Edits to a minibinder against selenium cofactor biosynthesis protein YqeC

The binder covers an exposed strand, the adjoining loops and a short helix of YqeC, a selenium cofactor biosynthesis protein from Butyricicoccus. The starting design, an 80-residue minibinder, pairs its first strand with the target strand, rests its first helix against the target helix, and runs a loop alongside a target loop. All structures and binding outcomes here come from computation rather than measurement.

Target sequence, possibly one domain of the protein: MKRPHIYLPDLREISCLTDAIVPAPITAFVGGGGKTSSMLTMGTELAQRGKRTVMTTTTRIMPFRETLPKNLTCVGRPAEHGKLQAVEHPDALRQQYDFVLIEADGSRGLPLKAPAAHEPVLTAQTGLVIAVMGLTGIGRPIAQVCHRPERVCAVLAVSPEQCITPEMAAALLLHEHGLRKGVGNRRFAVILNQADGRREQDAGGRIAAQLPQDIACVLTTYRGI

Starting binder sequence: MRANLEGASPLVRDLIEFLLGQIAARRRRRRRDDDDDDDDDDDDDEDRLIVYAPLEDENGEVDESNRTYVYEVSPPRRRR

The predicted pose of the binder on its target:
């Protein structure tokens, strides 16, 4: 896998995702486009530090095509269309692994989303929830870039023709019926993915400025700059 | 054979044995709770596991090939 570029909200580049977002032993990924890549990046960093790390899902994920390093494993039960689905007790994987990374909702490859009634599927021992959002969706109509656009509109009290602003994206991240749904008292962090150019990076900075300071936030891009 | 573990690291072997044990325990509970049902075919896909992991050599190093190995495993068929 291509290593991402990782930026703090002030656009200083850092080397490791785990330096800015310290994972919990069980860490879930929710939100829009880039969850699987973010999980693989975090898992690869942990494995390269000698931590036994397993990736899995409570919903559906596509299998990885990348070569996994030593100490990184992915597990699931087979599902339709060659996808993986949840094992019965994901929390029990902690008996053998230092870290369990879980993709906890679907996005249909779209950069933004709101959760369905049954989403996210967080396990009891999940200690950190990381919300992932694609910056290429900012400035575009909700109907075109959001998974579950009707639920996004309900959270934001807007029409589906409305273009997503950075302030609307921050509201969606923080709302208890948005990407913070089900988080409760767990730690919460944000990855603003698809920081592919100046416009996306500026939008990311504006989103990050709206977040409480106790919420770690980074920008990422998997495209060369 | 339930799984082909050739070349699996100790970590992957331990994972697969752990998860297959959980599946076997669940199958035993269902058989005891439903004495008049002998349909083994309902559970095959639900009880299968897919594991993606690199192979390790004798020194614990990952093969430099760019392939992640896929272990597809099934528990043994249930008996009455």
């Amino acid at each position: 896998m291509k290593r991402p570029h990782i930026y703090l909200p002030d656009l200083r580049e850092i080397s490791c995702l785990t330096d800015a977002i310290v994972p919990a032993p069980i860490t879930a990924f929710v939100g829009g486009g880039g969850k699987t890549s973010s999980m693989l990046t975090m898992g690869t960093e942990l494995a390269q530090r000698g931590k036994r790390t397993v990736m899995t899902t409570t919903t559906r994920i596509m299998p990885f095509r990348e070569t996994l390093p030593k100490n990184l494993t992915c597990v699931g039960r087979p599902a339709e269309h060659g996808k993986l689905q949840a094992v019965e007790h994901p929390d029990a994987l902690r008996q053998q692994y230092d870290f369990v990374l879980i993709e906890a909702d679907g996005s249909r490859g779209l950069p933004l989303k709101a959760p369905a009634a049954h989403e996210p599927v967080l396990t009891a021992q999940t200690g950190l929830v990381i919300a992932v959002m694609g910056l290429t969706g900012i400035g575009r109509p909700i109907a075109q870039v959001c998974h579950r656009p009707e639920r996004v509109c309900a959270v934001l009290a807007v029409s589906p023709e409305q273009c997503i602003t950075p302030e609307m994206a921050a509201a969606l991240l923080l709302h208890e019926h948005g990407l913070r749904k089900g988080v409760g008292n767990r730690r919460f962090a944000v990855i603003l993915n698809q920081a592919d150019g100046r416009r996306e990076q500026d939008a990311g900075g504006r989103i990050a400025a709206q977040l409480p300071q106790d919420i770690a936030c980074v920008l990422t891009t998997y495209r060369g700059i | 054979m339930r799984a082909n573990l050739e070349g699996a690291s100790p970590l992957v072997r331990d994972l697969i044995e752990f998860l297959l044990g959980q599946i076997a325990a669940r199958r035993r509970r269902r058989r005891r709770d439903d004495d008049d049902d002998d349909d083994d075919d309902d559970d095959d896909d639900e009880d299968r596991l897919i594991v993606y992991a690199p192979l390790e050599d004798e020194n614990g190093e990952v093969d430099e090939s760019n392939r992640t190995y896929v272990y597809e495993v099934s528990p043994p068929r249930r008996r009455r």

Each variant is built on and compared with the incumbent, the best design so far. Its edits carry forward only if it becomes the new incumbent.

1. Y52->Q/A53->I edits the binder strand, where Y52 lies against target P63, C74 and L84, and A53 grazes target L72 and T73. The prediction: a far worse binder. Q52 keeps the backbone pairing with target C74 and adds hydrogen bonds to target F64 and T73, but leaves L84, while I53 makes little contact. The new bonds may not repay the loss of the aromatic ring, although the effects of the two edits cannot be separated.

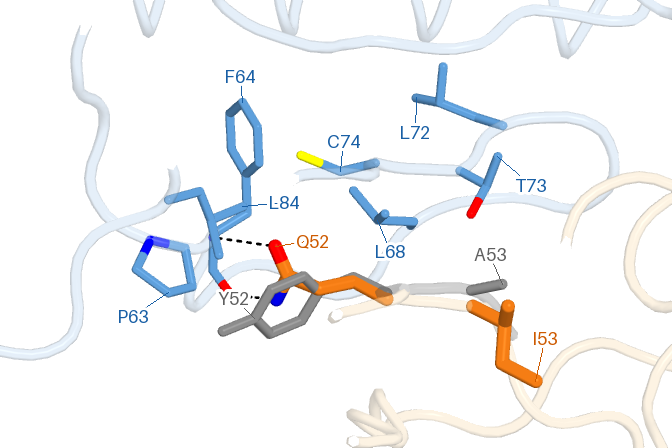
Y52->Q/A53->I near target P63, F64, T73, C74 and L84, with old side chains gray, new ones orange and target residues blue. Here and below, any dashes link polar atoms that lie close in one sampled model; the text follows the consensus of the predictions, so the two can differ.

2. I50->V shortens a binder strand residue that pairs with the backbone of target G76 and contacts target P78 and L84. Should this edit be made, recognition of the target is expected to continue essentially unaltered. V50 keeps all these contacts, suggesting that the extra methyl group of isoleucine adds little.

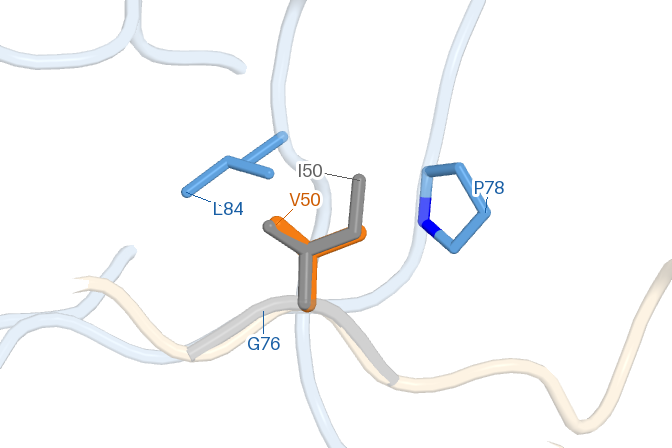
I50->V beside target G76, P78 and L84.

3. L49->I/T68->N edits the binder's strand and loop. L49 only brushes target G76, R77, P78 and V87, while binder T68 touches target L68 and hydrogen bonds to the target backbone at E66 and L68. For this variant, the predicted affinity improves, and it becomes the incumbent. I49 stays peripheral, whereas N68 adds a hydrogen bond to the backbone of target F64 and rests on target T67. Its amide plausibly suits this loop's exposed backbone, but neither edit is tested alone, and contacts also shift along the binder helix.

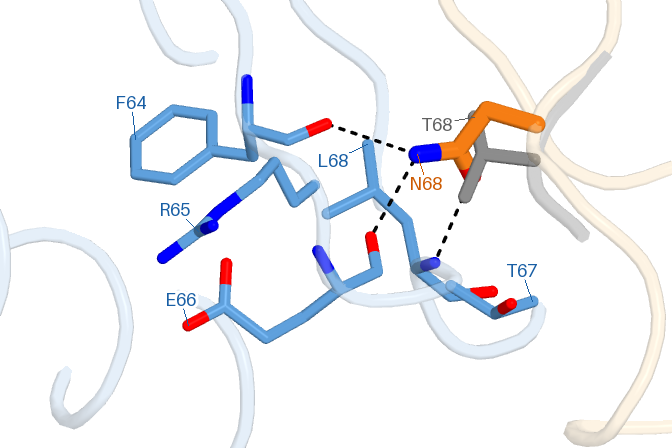
T68->N against the target loop from F64 to L68.

4. L15->F enlarges a binder helix residue that contacts target Y97 in the incumbent. The computed result: a better binder. F15 reaches target T73, V75, L93 and Q96 as well as Y97. The ring probably fills the largely hydrophobic space between the target's strand and helix more completely than leucine does. This variant becomes the incumbent, carrying F15, I49 and N68.

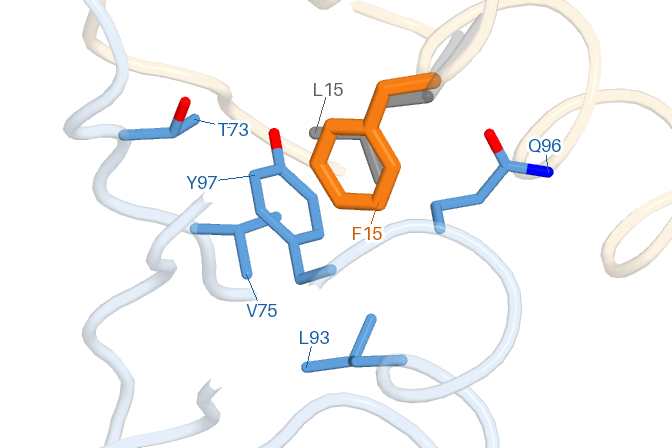
L15->F among target T73, V75, L93, Q96 and Y97.

5. D14->N removes a charge from the binder helix, where D14 has only glancing contact with target Q96. With this edit, modelled recognition stays about the same. N14 is just as marginal, so the charge appears to matter little here.

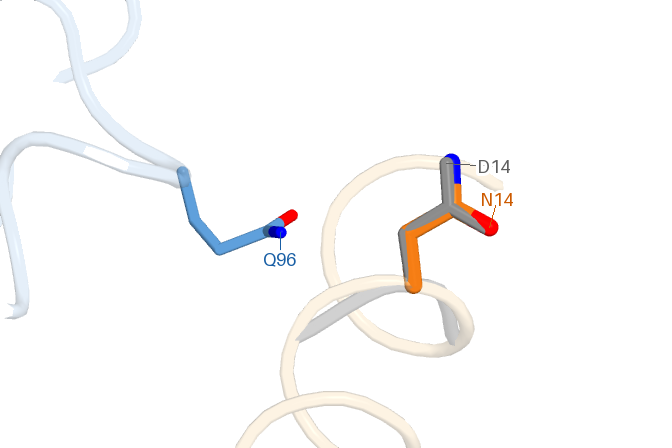
D14->N beside target Q96.

6. V51->I lengthens a binder strand residue that skims target T73, C74 and V75. For this variant, the predicted affinity holds steady. I51 touches the same residues just as lightly, and its added methyl group apparently finds nothing to fill.

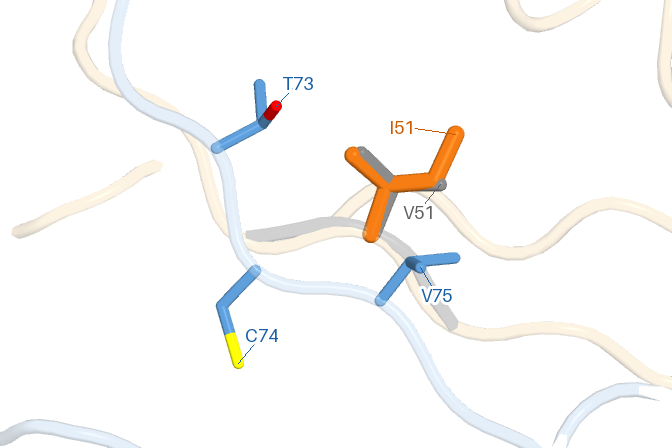
V51->I alongside target T73, C74 and V75.

7. I50->V recurs on the present incumbent, where binder I50 still pairs with target G76 and contacts target P78 and L84. The prediction: no appreciable change in binding. V50 retains the pairing and the P78 contact but this time loses L84, which suggests that this particular contact is dispensable.

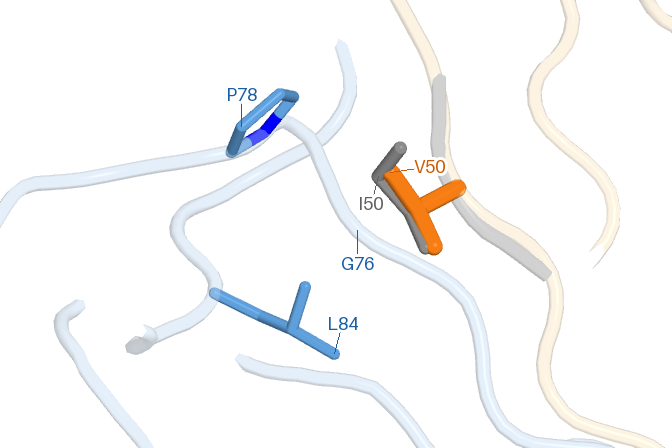
I50->V with target G76, P78 and L84.

8. E64->P replaces a binder loop residue whose backbone hydrogen bonds to target T67. Should proline take its place, recognition is predicted to continue much as before. P64 preserves the bond, consistent with an interaction that does not need the glutamate side chain.

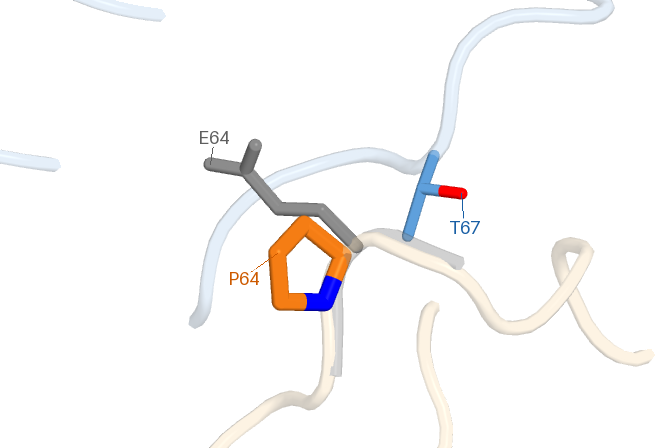
E64->P beside target T67.

9. I50->F/P54->V alters binder I50, which meets target G76, P78 and L84, and binder P54, which sits on target L68 just beyond the paired strands. For this variant, the computed affinity declines sharply. No reliable bound arrangement emerges, so new contacts cannot be assigned. Phenylalanine may be too bulky, or the loop may need proline's rigidity, or both.

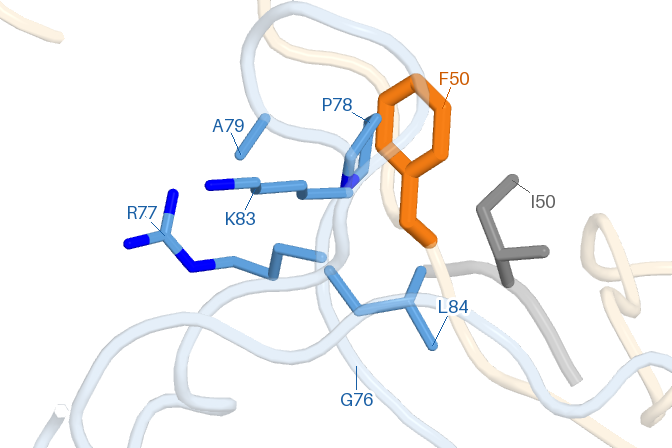
I50->F, with the variant overlaid on the incumbent's pose, near target G76, R77, P78 and L84.

10. R48->K changes the loop residue just before the binder strand, which leans on target P78. The modelled outcome: essentially no change in binding. K48 makes the same contact, so either long, basic side chain seems to serve.

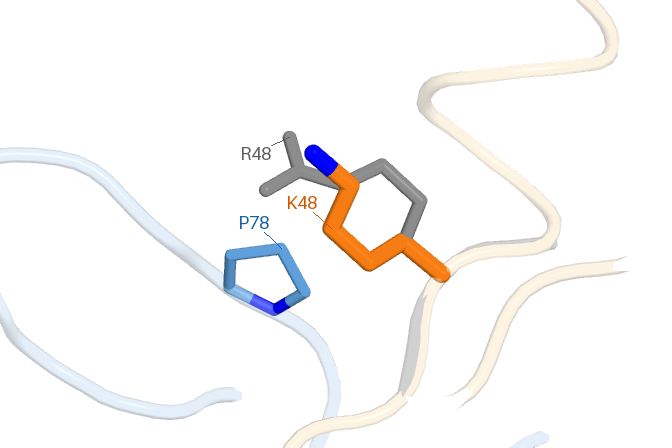
R48->K beside target P78.

11. F15->M removes the binder helix ring that spans target T73, V75, L93, Q96 and Y97. Should this edit be made, recognition is expected to deteriorate. M15 retains only Y97, as leucine did. Both aliphatic residues fall short of phenylalanine, which suggests that the site rewards a broad ring beyond hydrophobicity alone.

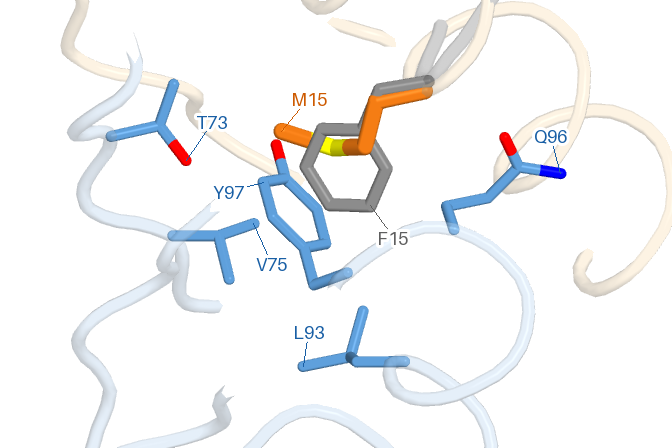
F15->M among target T73, V75, L93, Q96 and Y97.

12. R67->P replaces a binder loop residue that scarcely reaches target T67. For this variant, the predicted affinity remains level. P67 is equally peripheral, and the loop appears to tolerate both the lost charge and a more restricted backbone.

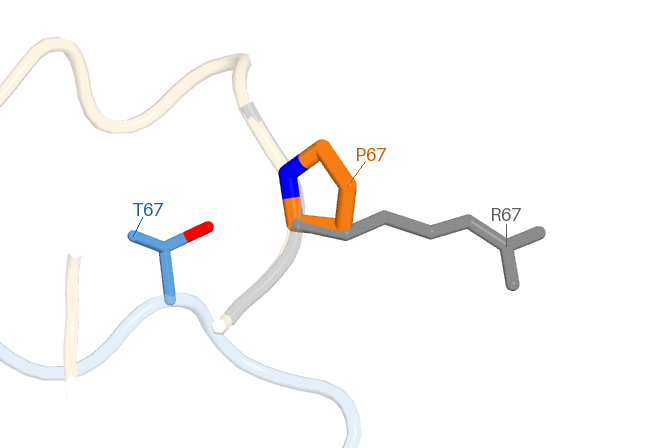
Binder edit R67->P beside target T67.

13. Y52->F removes the hydroxyl from the binder strand residue that lies on target P63 and L84 and pairs with target C74. The prediction: binding is about unchanged. F52 keeps all these interactions. The hydroxyl thus seems unnecessary, and the ring is probably the useful part, a reading compatible with variant 1.

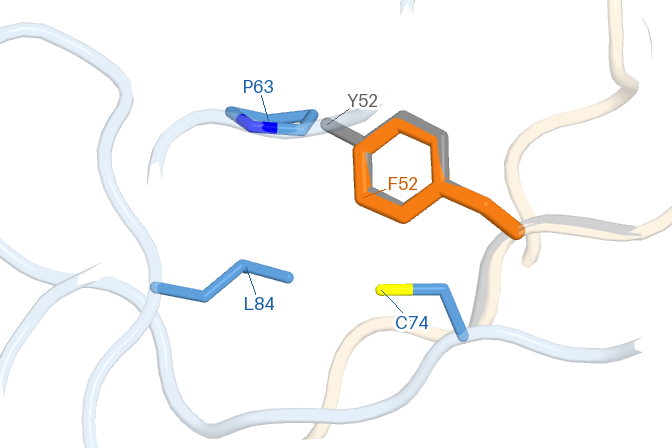
Y52->F with target P63, C74 and L84.

14. P54->W/G60->W edits the binder loop, where P54 contacts target L68 and G60 grazes target K70. With these edits, modelled recognition deteriorates severely. W54 lies against target K70, N71, L72 and T73, while W60 finds no stable partner. The binder shifts position, its F15 loses target T73, and its E56 and V62 lose target K70. The added bulk probably disturbs the wider fit, though either edit could be responsible.

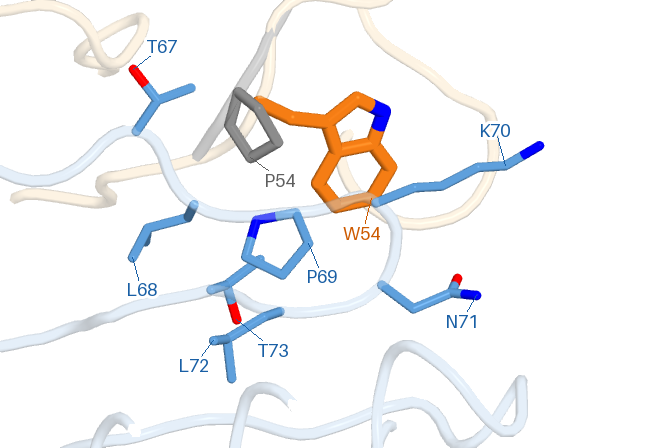
P54->W against the target segment from T67 to T73.

15. G60->I/E64->K changes binder loop residues G60, in faint contact with target K70, and E64, whose backbone bonds to target T67. For this variant, the predicted affinity declines. Neither new residue holds a persistent target contact, and binder E56 and V62 again lose target K70. Both variants that replace G60 share this loss, hinting that glycine permits the loop's shape, but the charge reversal may also contribute.

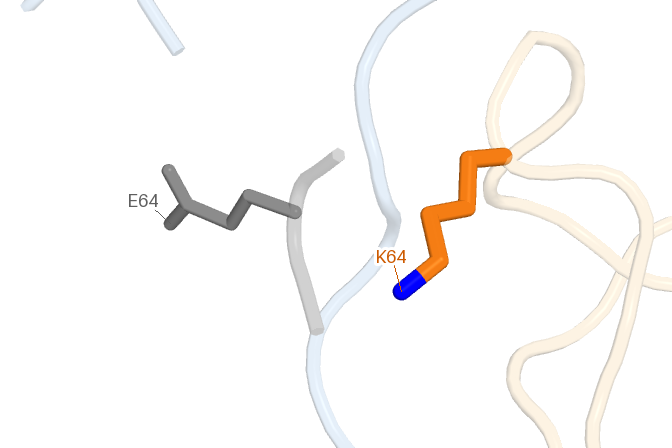
E64->K, with the incumbent overlaid on the new pose and no target residue near enough to draw.

16. F18->K/P54->V replaces binder F18, a helix residue lying across target A92, Q95 and Q96, and binder P54, which rests on target L68. The computed result: a far worse binder. Its placement is too uncertain for contacts to explain the loss. Lysine may be a poor substitute for the flat ring. Every variant lacking P54 also fares far worse, although each carries a second edit.

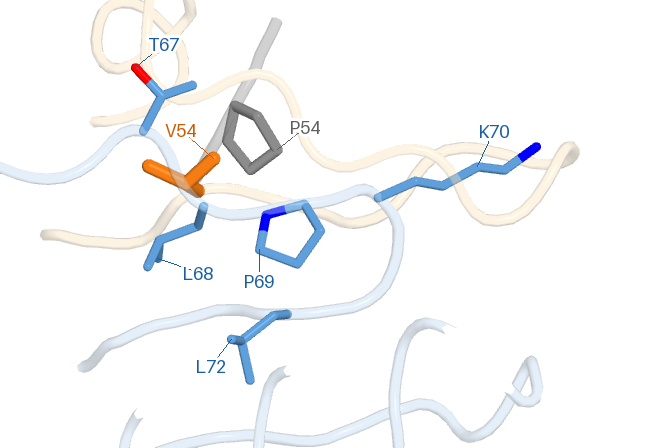
P54->V, with the variant overlaid on the incumbent's pose, near target T67, L68, P69, K70 and L72.

The best design overall is variant 4, which carries L15->F/L49->I/T68->N. It is predicted to bind better than the starting design, and its interface is modelled with confidence.

Final binder sequence: MRANLEGASPLVRDFIEFLLGQIAARRRRRRRDDDDDDDDDDDDDEDRIIVYAPLEDENGEVDESNRNYVYEVSPPRRRR

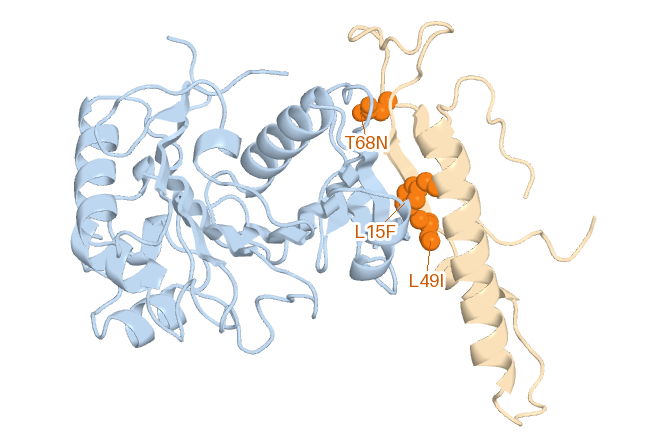
The final complex, with the target pale blue, the binder pale orange and the side chains that differ from the start as orange spheres.

On the binder helix, the predictions favor phenylalanine at position 15, bridging the target's strand and helix; this is the only gain traced to a single edit. It is flanked by binder L11, on target R52, N71 and Y97, and binder F18, on the target helix. Binder R26 and R29 form salt bridges with target E88, though their importance is untested. Along the binder strand, the predictions favor backbone pairing with target C74 and G76, with isoleucine or valine at position 50 and tyrosine or phenylalanine at 52. Less certainly, since the evidence comes from paired edits, they favor binder P54 on target L68, glycine at 60, and binder N68 bonding to the target loop's backbone, accompanied by I49.

Conservative edits at binder positions 14, 48 and 51, and proline at 64 or 67, make little predicted difference. The changes to avoid are an aliphatic residue at 15 and, on paired evidence only, loss of the ring at 18 or 52, a bulky ring at 50, and replacement of P54 or G60.